# Designing a nanobody against FlbT

The target was the flagellar biosynthesis repressor FlbT from Hyphomicrobium, or possibly one domain of it. The binding site was a largely helical surface that mixed nonpolar and polar side chains.

Target sequence: MSVATRVTLRPGERVFINGAVLAWDGRGSFDILNDVPYLLEHEILHAQQTVTPLRQLYYILQTMVLEPDGMETTREIFTQTMDALSGAFSNAEILAGLAAIRWQVAEGAVFPALKMLRTLVPIEDQILGRNKHAELRIVEAG

Starting nanobody: QVQLVESGGGLVQAGGSLRLSCAASGSIADAFLVGWYRQAPGKQRELVAAIFISGLTLYADSVKGRFTLSRDNAKNTVYLQMNSLKPEDTAVYYCNVWDGRRYWGQGTQVTVSS

The predicted pose of the binder on its target:
Amino acid sequence: MSVATRVTLRPGERVFINGAVLAWDGRGSFDILNDVPYLLEHEILHAQQTVTPLRQLYYILQTMVLEPDGMETTREIFTQTMDALSGAFSNAEILAGLAAIRWQVAEGAVFPALKMLRTLVPIEDQILGRNKHAELRIVEAG
Amino acid sequence: QVQLVESGGGLVQAGGSLRLSCAASGSIADAFLVGWYRQAPGKQRELVAAIFISGLTLYADSVKGRFTLSRDNAKNTVYLQMNSLKPEDTAVYYCNVWDGRRYWGQGTQVTVSS
Repeated sequence: MSVATRVTLRPGERVFINGAVLAWDGRGSFDILNDVPYLLEHEILHAQQTVTPLRQLYYILQTMVLEPDGMETTREIFTQTMDALSGAFSNAEILAGLAAIRWQVAEGAVFPALKMLRTLVPIEDQILGRNKHAELRIVEAG
Repeated sequence: QVQLVESGGGLVQAGGSLRLSCAASGSIADAFLVGWYRQAPGKQRELVAAIFISGLTLYADSVKGRFTLSRDNAKNTVYLQMNSLKPEDTAVYYCNVWDGRRYWGQGTQVTVSS
């Protein structure tokens, strides 16, 4: 028996489960009693937010979770994107994570792959200088 | 709903060129990905070329160096310039737009004679 997963929703938040979109008009929680992929609305990346390579990969993986009936055409984009990304990074942690993600997707474990990718995005942000807390403030004198 | 209309297909001799166009009924500027797939008789539909909203462009290995994908957001049009065509390029070519949902055109036939 799989361990139950407790999902706690923000007010008005939708849940995307296995192709279904659930809307709940209150506050609260519910348990998912089996292993299924899901995304909370706040975990959904929009196309305009795909401004870094790993965020592009995130969007591809989330589509595999949200729309599994398009999997074949999405998988082809995934494979070519992964090939491009593996050549673009030198950071060892990102490369190891990408290798794990490739293997997980090949085994059909897309939801674990998506969760792994979330841990890599902050590392990418540090490499690209996107850390909001460390961002230099430009002097505002005209 | 976005409607996609392909044009520019036809019969061409090996070594020749064609330019495919895909006119979209709505804006494609914010689409995550636009591109072209193709399907030959008895084969699976395969990616030919795609361009992400970021500007990253992907090409199938079989077409690299011969095909060029471009887009004109002001005209809501995607182009595929196909040079040095081979009989193996014979297929129905489909335009694809991915903006949270996938939209497909009806397809345009490309036939390359030997």

Residues are numbered sequentially along each chain, without an antibody numbering scheme. All structures and changes in binding described here were computed, and none was measured.

In the starting model, all three of the nanobody's binding loops (CDR1, CDR2 and CDR3) met the target, as did part of its framework. Each candidate was made from the best design so far, called the parent sequence, and compared with it.

## 1. F32→Y

F32→Y, in CDR1, was predicted to weaken binding. The phenylalanine had rested against the target's T50, Q56, Y59 and I60, while the tyrosine candidate could not be placed reliably. Tyrosine adds only a hydroxyl, which this enclosed spot may have lacked the room or the partner to accommodate.

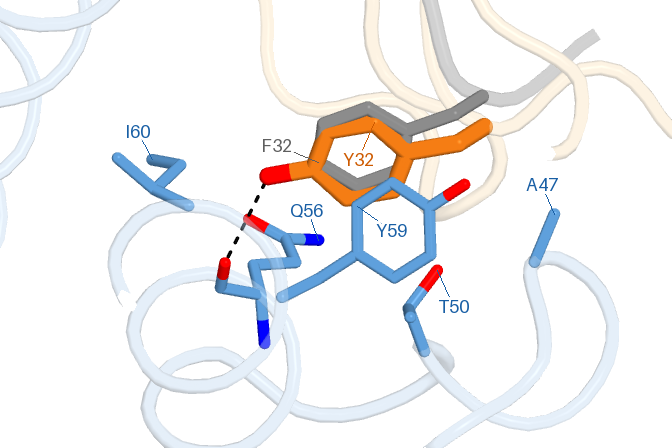
F32→Y near target A47, T50, Q56, Y59 and I60, with the old side chain gray, the new one orange and target residues blue. Dashes in these pictures mark polar contacts in a single prediction; the discussion ignores those that don't recur across predictions.

## 2. F52→N

With F52→N in CDR2, the nanobody was expected to be a much weaker binder. The ring had lain against the target's Q56 and I60, and no dependable arrangement emerged without it. A short, polar amide was probably a poor way to cover this partly nonpolar surface.

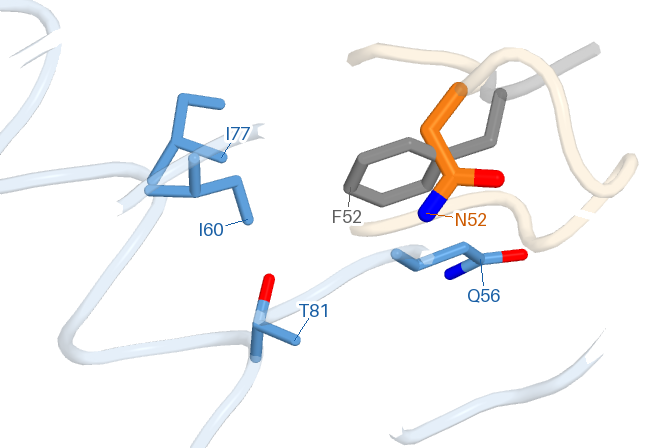
F52→N, overlaid on the earlier pose, with target Q56, I60, I77 and T81.

## 3. F32→K

The CDR1 mutation F32→K was predicted to bind far worse, and it left the complex's geometry uncertain. Lysine brought a flexible chain and a charge to the uncharged target cluster of T50, Q56, Y59 and I60. Like the tyrosine result, this suggested that the spot disfavored polar groups.

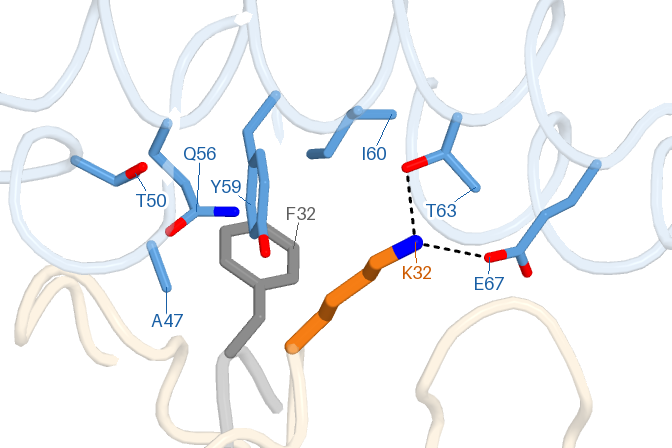
F32→K among target A47, T50, Q56, Y59, I60, T63 and E67.

## 4. I53→T

I53→T in CDR2 gave a candidate expected to be a weaker binder. Isoleucine had touched the target's A47 and Q48, whereas threonine held no consistent contact. The binder's D30 also stopped nestling against Q48, so a smaller, more polar residue seemed to loosen this whole edge.

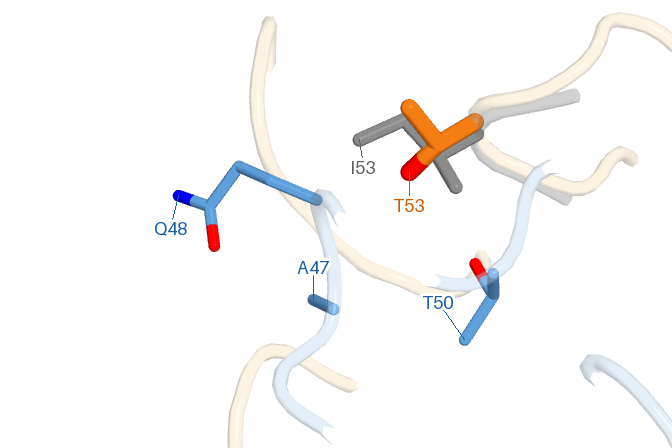
I53→T beside target A47, Q48 and T50.

## 5. W98→Y

In CDR3, W98→Y was predicted to weaken binding sharply. Tryptophan had spanned the target's Y59, I60 and T63, but the tyrosine version found no convincing placement. Keeping an aromatic ring was not enough, perhaps because the rigid side chain pointed its hydroxyl into a mostly nonpolar patch.

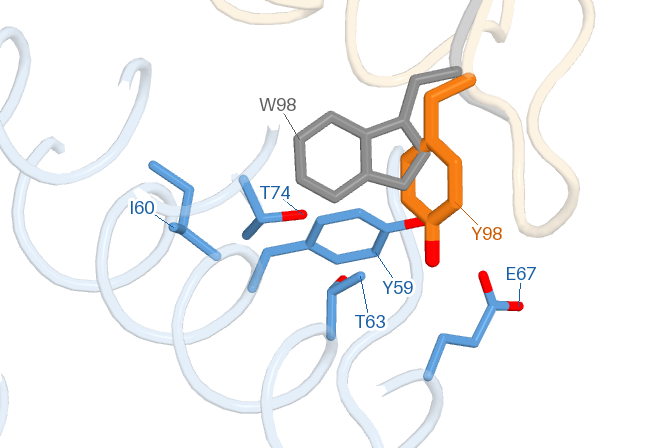
W98→Y, superimposed on the earlier pose, with target Y59, I60, T63, E67 and T74.

## 6. F32→L/S54→K

Together, F32→L/S54→K were predicted to make the nanobody bind much worse. They removed both the CDR1 ring that met the target's T50, Q56, Y59 and I60 and the CDR2 hydroxyl that hydrogen-bonded to Q56. The new contacts could not be established, and neither mutation could be blamed alone.

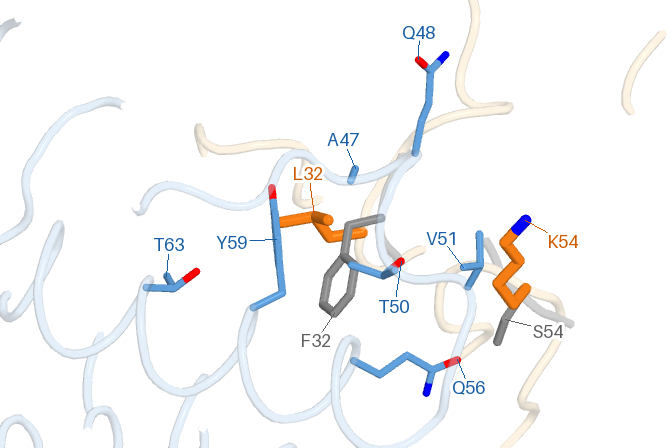
F32→L/S54→K, overlaid on the earlier pose, with target A47, Q48, T50, V51, Q56, Y59 and T63.

## 7. I53→E

A much weaker binder was expected from I53→E in CDR2. The model could no longer position the nanobody with certainty. The target's A47 and Q48, which isoleucine had covered, offered no positive charge to balance a carboxylate. With threonine also faring poorly, the position appeared to prefer a hydrocarbon side chain.

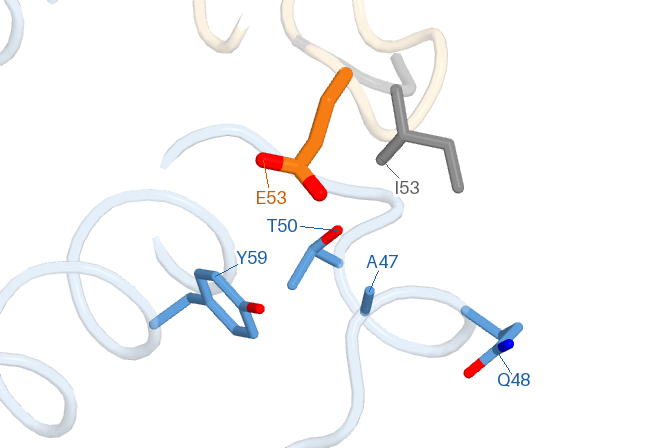
I53→E near target A47, Q48, T50 and Y59.

## 8. L33→I

L33→I, in CDR1, was predicted to weaken binding greatly. Leucine had touched the target's I77, and its isomer yielded no trustworthy complex. That one contact hardly explained so large an effect. Isoleucine branches next to the backbone, which may have disturbed the neighboring binder residue F32.

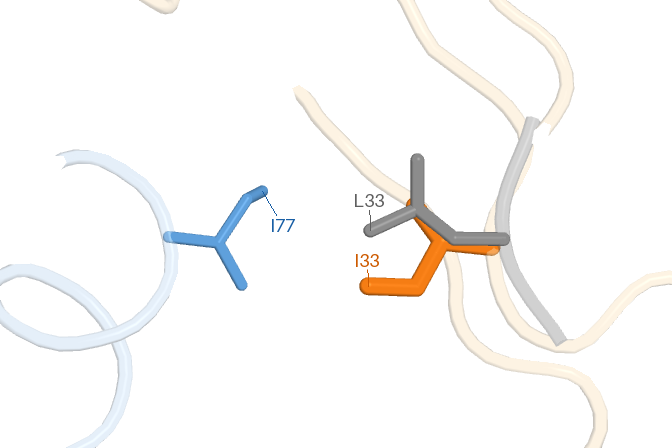
L33→I next to target I77.

## 9. W98→L

With W98→L in CDR3, the candidate was expected to be a much stronger binder. Leucine kept tryptophan's contacts with the target's Y59 and T63 but lost I60, and the binder's D30 no longer lay snugly against Q48. These losses did not explain the gain. Possibly a compact, wholly nonpolar side chain fitted more easily than either tryptophan or tyrosine. This candidate became the parent sequence.

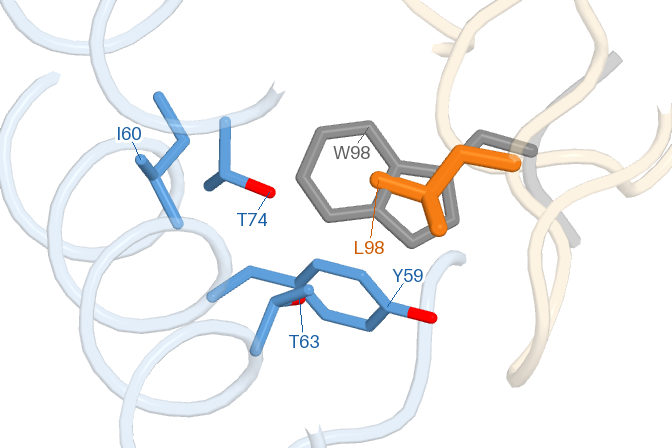
W98→L with target Y59, I60, T63 and T74.

## 10. S54→P

Introducing S54→P into CDR2 was predicted to weaken binding severely, and the binding mode became unclear. Proline could not replace serine's hydrogen bond to the target's Q56, and its ring restricts the backbone. Either could have mattered. The earlier candidate with lysine here had also lacked the hydroxyl, though it carried a second mutation.

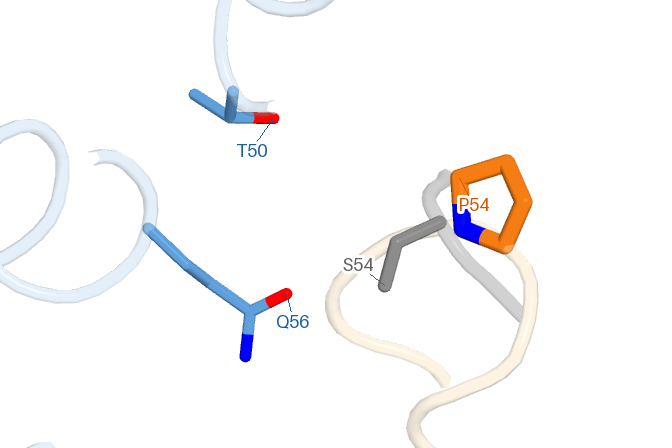
S54→P, superimposed on the earlier pose, with target T50 and Q56.

## 11. L33→F

The candidate with L33→F in CDR1 was predicted to bind worse. Phenylalanine still reached the target's I77, as leucine had, but the binder's framework residue L47 lost its own contact with I77. The larger ring may have crowded this area without adding anything useful.

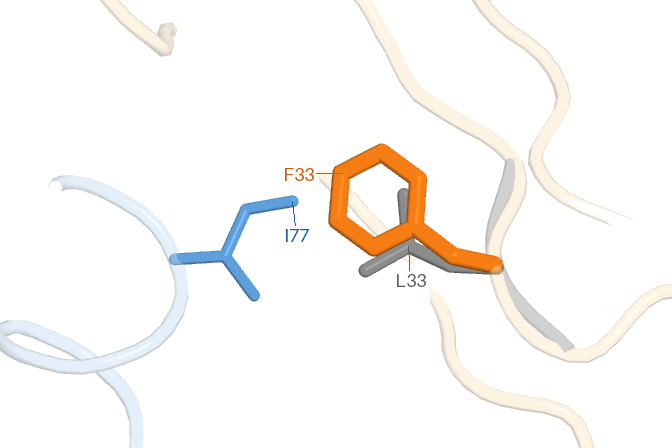
L33→F beside target I77.

## 12. D30→S/L33→V

The CDR1 pair D30→S/L33→V was expected to give a weaker binder. Aspartate's hydrogen bond to the target's Q48 gave way to serine's faint contact with A47 and Q48, and valine did not maintain leucine's contact with I77. Valine shares isoleucine's branching near the backbone, a possible liability, but the two mutations' effects could not be separated.

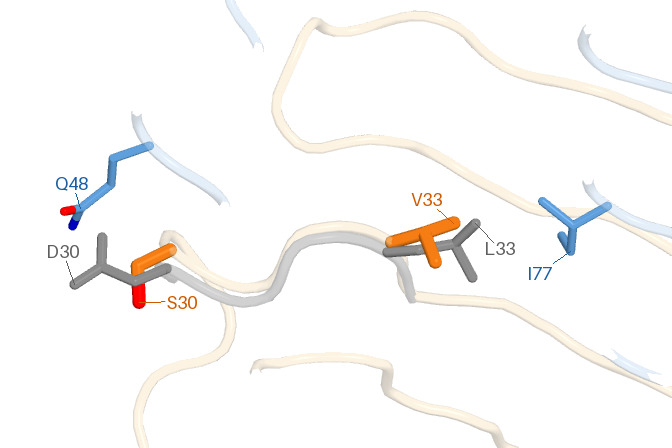
D30→S/L33→V with target Q48 and I77.

## 13. F52→L/L56→V

In CDR2, F52→L/L56→V was predicted to strengthen binding. In the parent sequence, F52 had met the target's Q56, I60 and I77, whereas leucine only grazed Q56 and T81. Binder L56 had brushed target Q56, and valine brushed A84 and L85 as well.

Farther away, the binder's D30 regained close contact with Q48, and its R102 gained a backbone hydrogen bond to target E67. Smaller nonpolar side chains may have let the nanobody settle more comfortably, although neither mutation was tested alone. Both were carried forward.

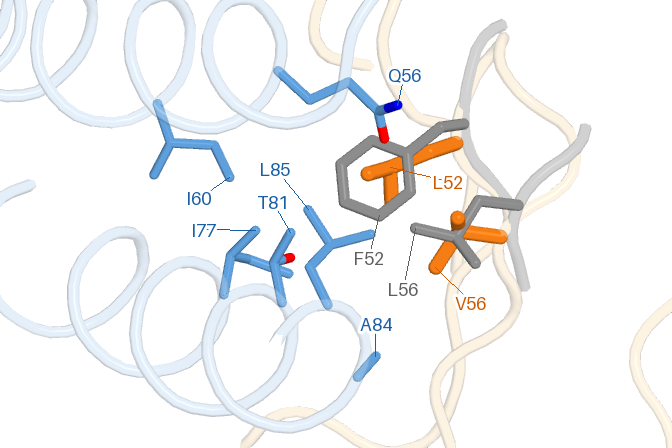
F52→L/L56→V with target Q56, I60, I77, T81, A84 and L85.

## 14. R102→Q

R102→Q, in CDR3, was predicted to bind better. Arginine had hydrogen-bonded to the target's T74 and, through its backbone, to E67. Glutamine kept both bonds and added one to T73. Its shorter, neutral side chain can both donate and accept hydrogen bonds, which probably suited the adjacent threonines. The mutation joined the parent sequence.

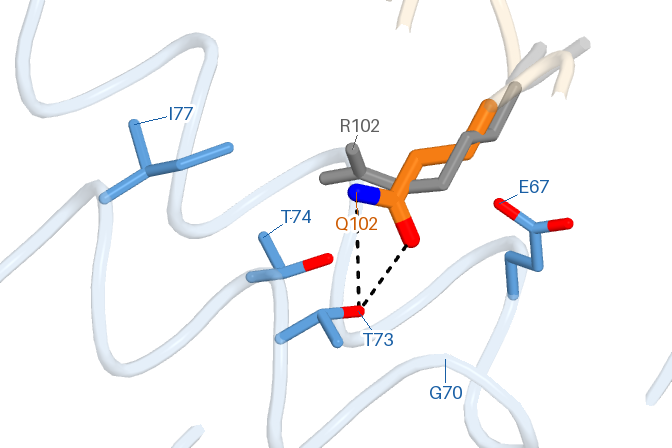
R102→Q near target E67, G70, T73, T74 and I77.

## 15. L52→G

L52→G in CDR2 was expected to produce a far weaker binder. By this stage leucine sat against the target's Q56, and with glycine the model settled on no reliable complex. Glycine removes the side chain and loosens the backbone. Taken with asparagine, it suggested that this position needed some nonpolar bulk, though not necessarily a ring.

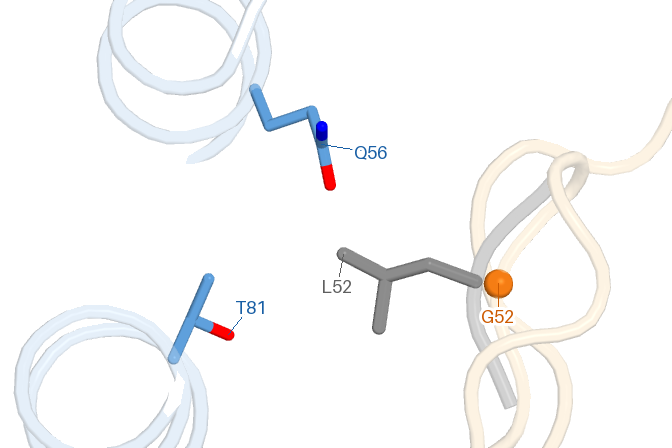
L52→G, overlaid on the earlier pose, with target Q56 and T81.

## 16. L33→A

With L33→A in CDR1, predicted binding was essentially unchanged. Alanine gave up leucine's steady contact with the target's I77, and the binder's L52 lost its contact with Q56. Meanwhile, binder Q102 gained a hydrogen bond to the backbone of target G70. Position 33's contact thus seemed dispensable, and the earlier setbacks there more likely reflected bulk or branching. The parent sequence kept its leucine.

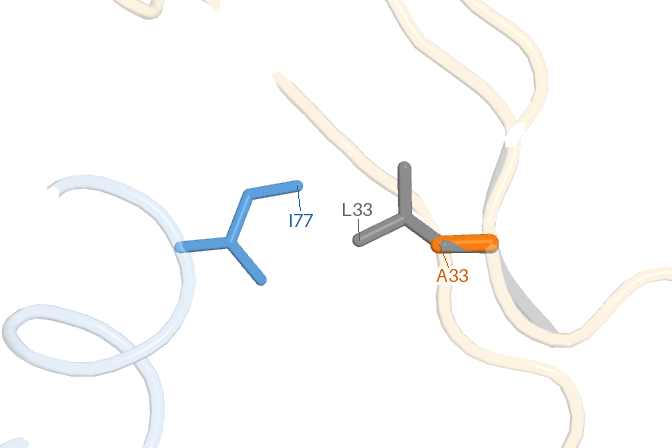
L33→A next to target I77.

## What FlbT wants from a binder

The best design was candidate 14, carrying F52→L/L56→V/W98→L/R102→Q. It was predicted to bind far better than the starting nanobody, and its interface was modelled with confidence.

Final sequence: QVQLVESGGGLVQAGGSLRLSCAASGSIADAFLVGWYRQAPGKQRELVAAILISGVTLYADSVKGRFTLSRDNAKNTVYLQMNSLKPEDTAVYYCNVLDGRQYWGQGTQVTVSS

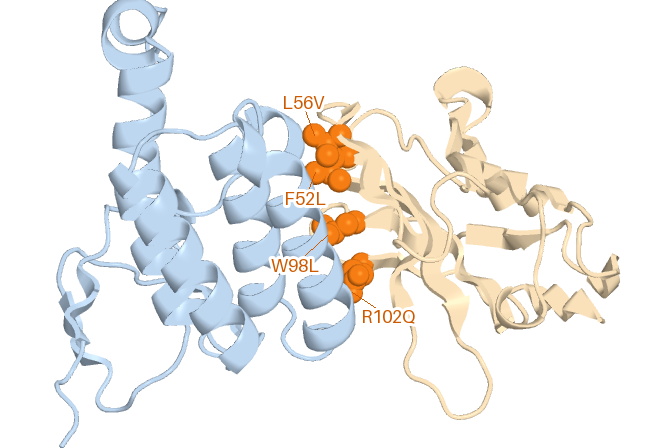
The final complex, with the target pale blue, the binder pale orange and side chains that differ from the start as orange spheres.

The predictions favored nonpolar cover for the target surface around Q56, Y59, I60 and T63. On the binder, that meant phenylalanine at 32, leucine at 98 and a sizeable nonpolar residue at 52, where leucine did well when paired with valine at 56. Isoleucine at 53 covered target Q48. More contact was not always an advantage, since both accepted aromatic-to-leucine changes gave some up.

Around these residues, the models favored well-placed hydrogen bonds: binder D30 to target Q48, S54 to Q56, the G100 backbone to Y59, and Q102 to T73, T74 and E67. Binder R101 also formed a salt bridge with E67. The binder's Y37, L47, L58 and W104 met the target helix bearing T73, E76, I77 and Q80, and its E46 lay near the like-charged E76, but none of these positions was varied.

The predictions argued against polar or charged replacements at binder positions 32 and 53, asparagine or glycine at 52, proline at 54 and tyrosine at 98. At 33 they favored leucine or alanine over a bulky ring or branching next to the backbone.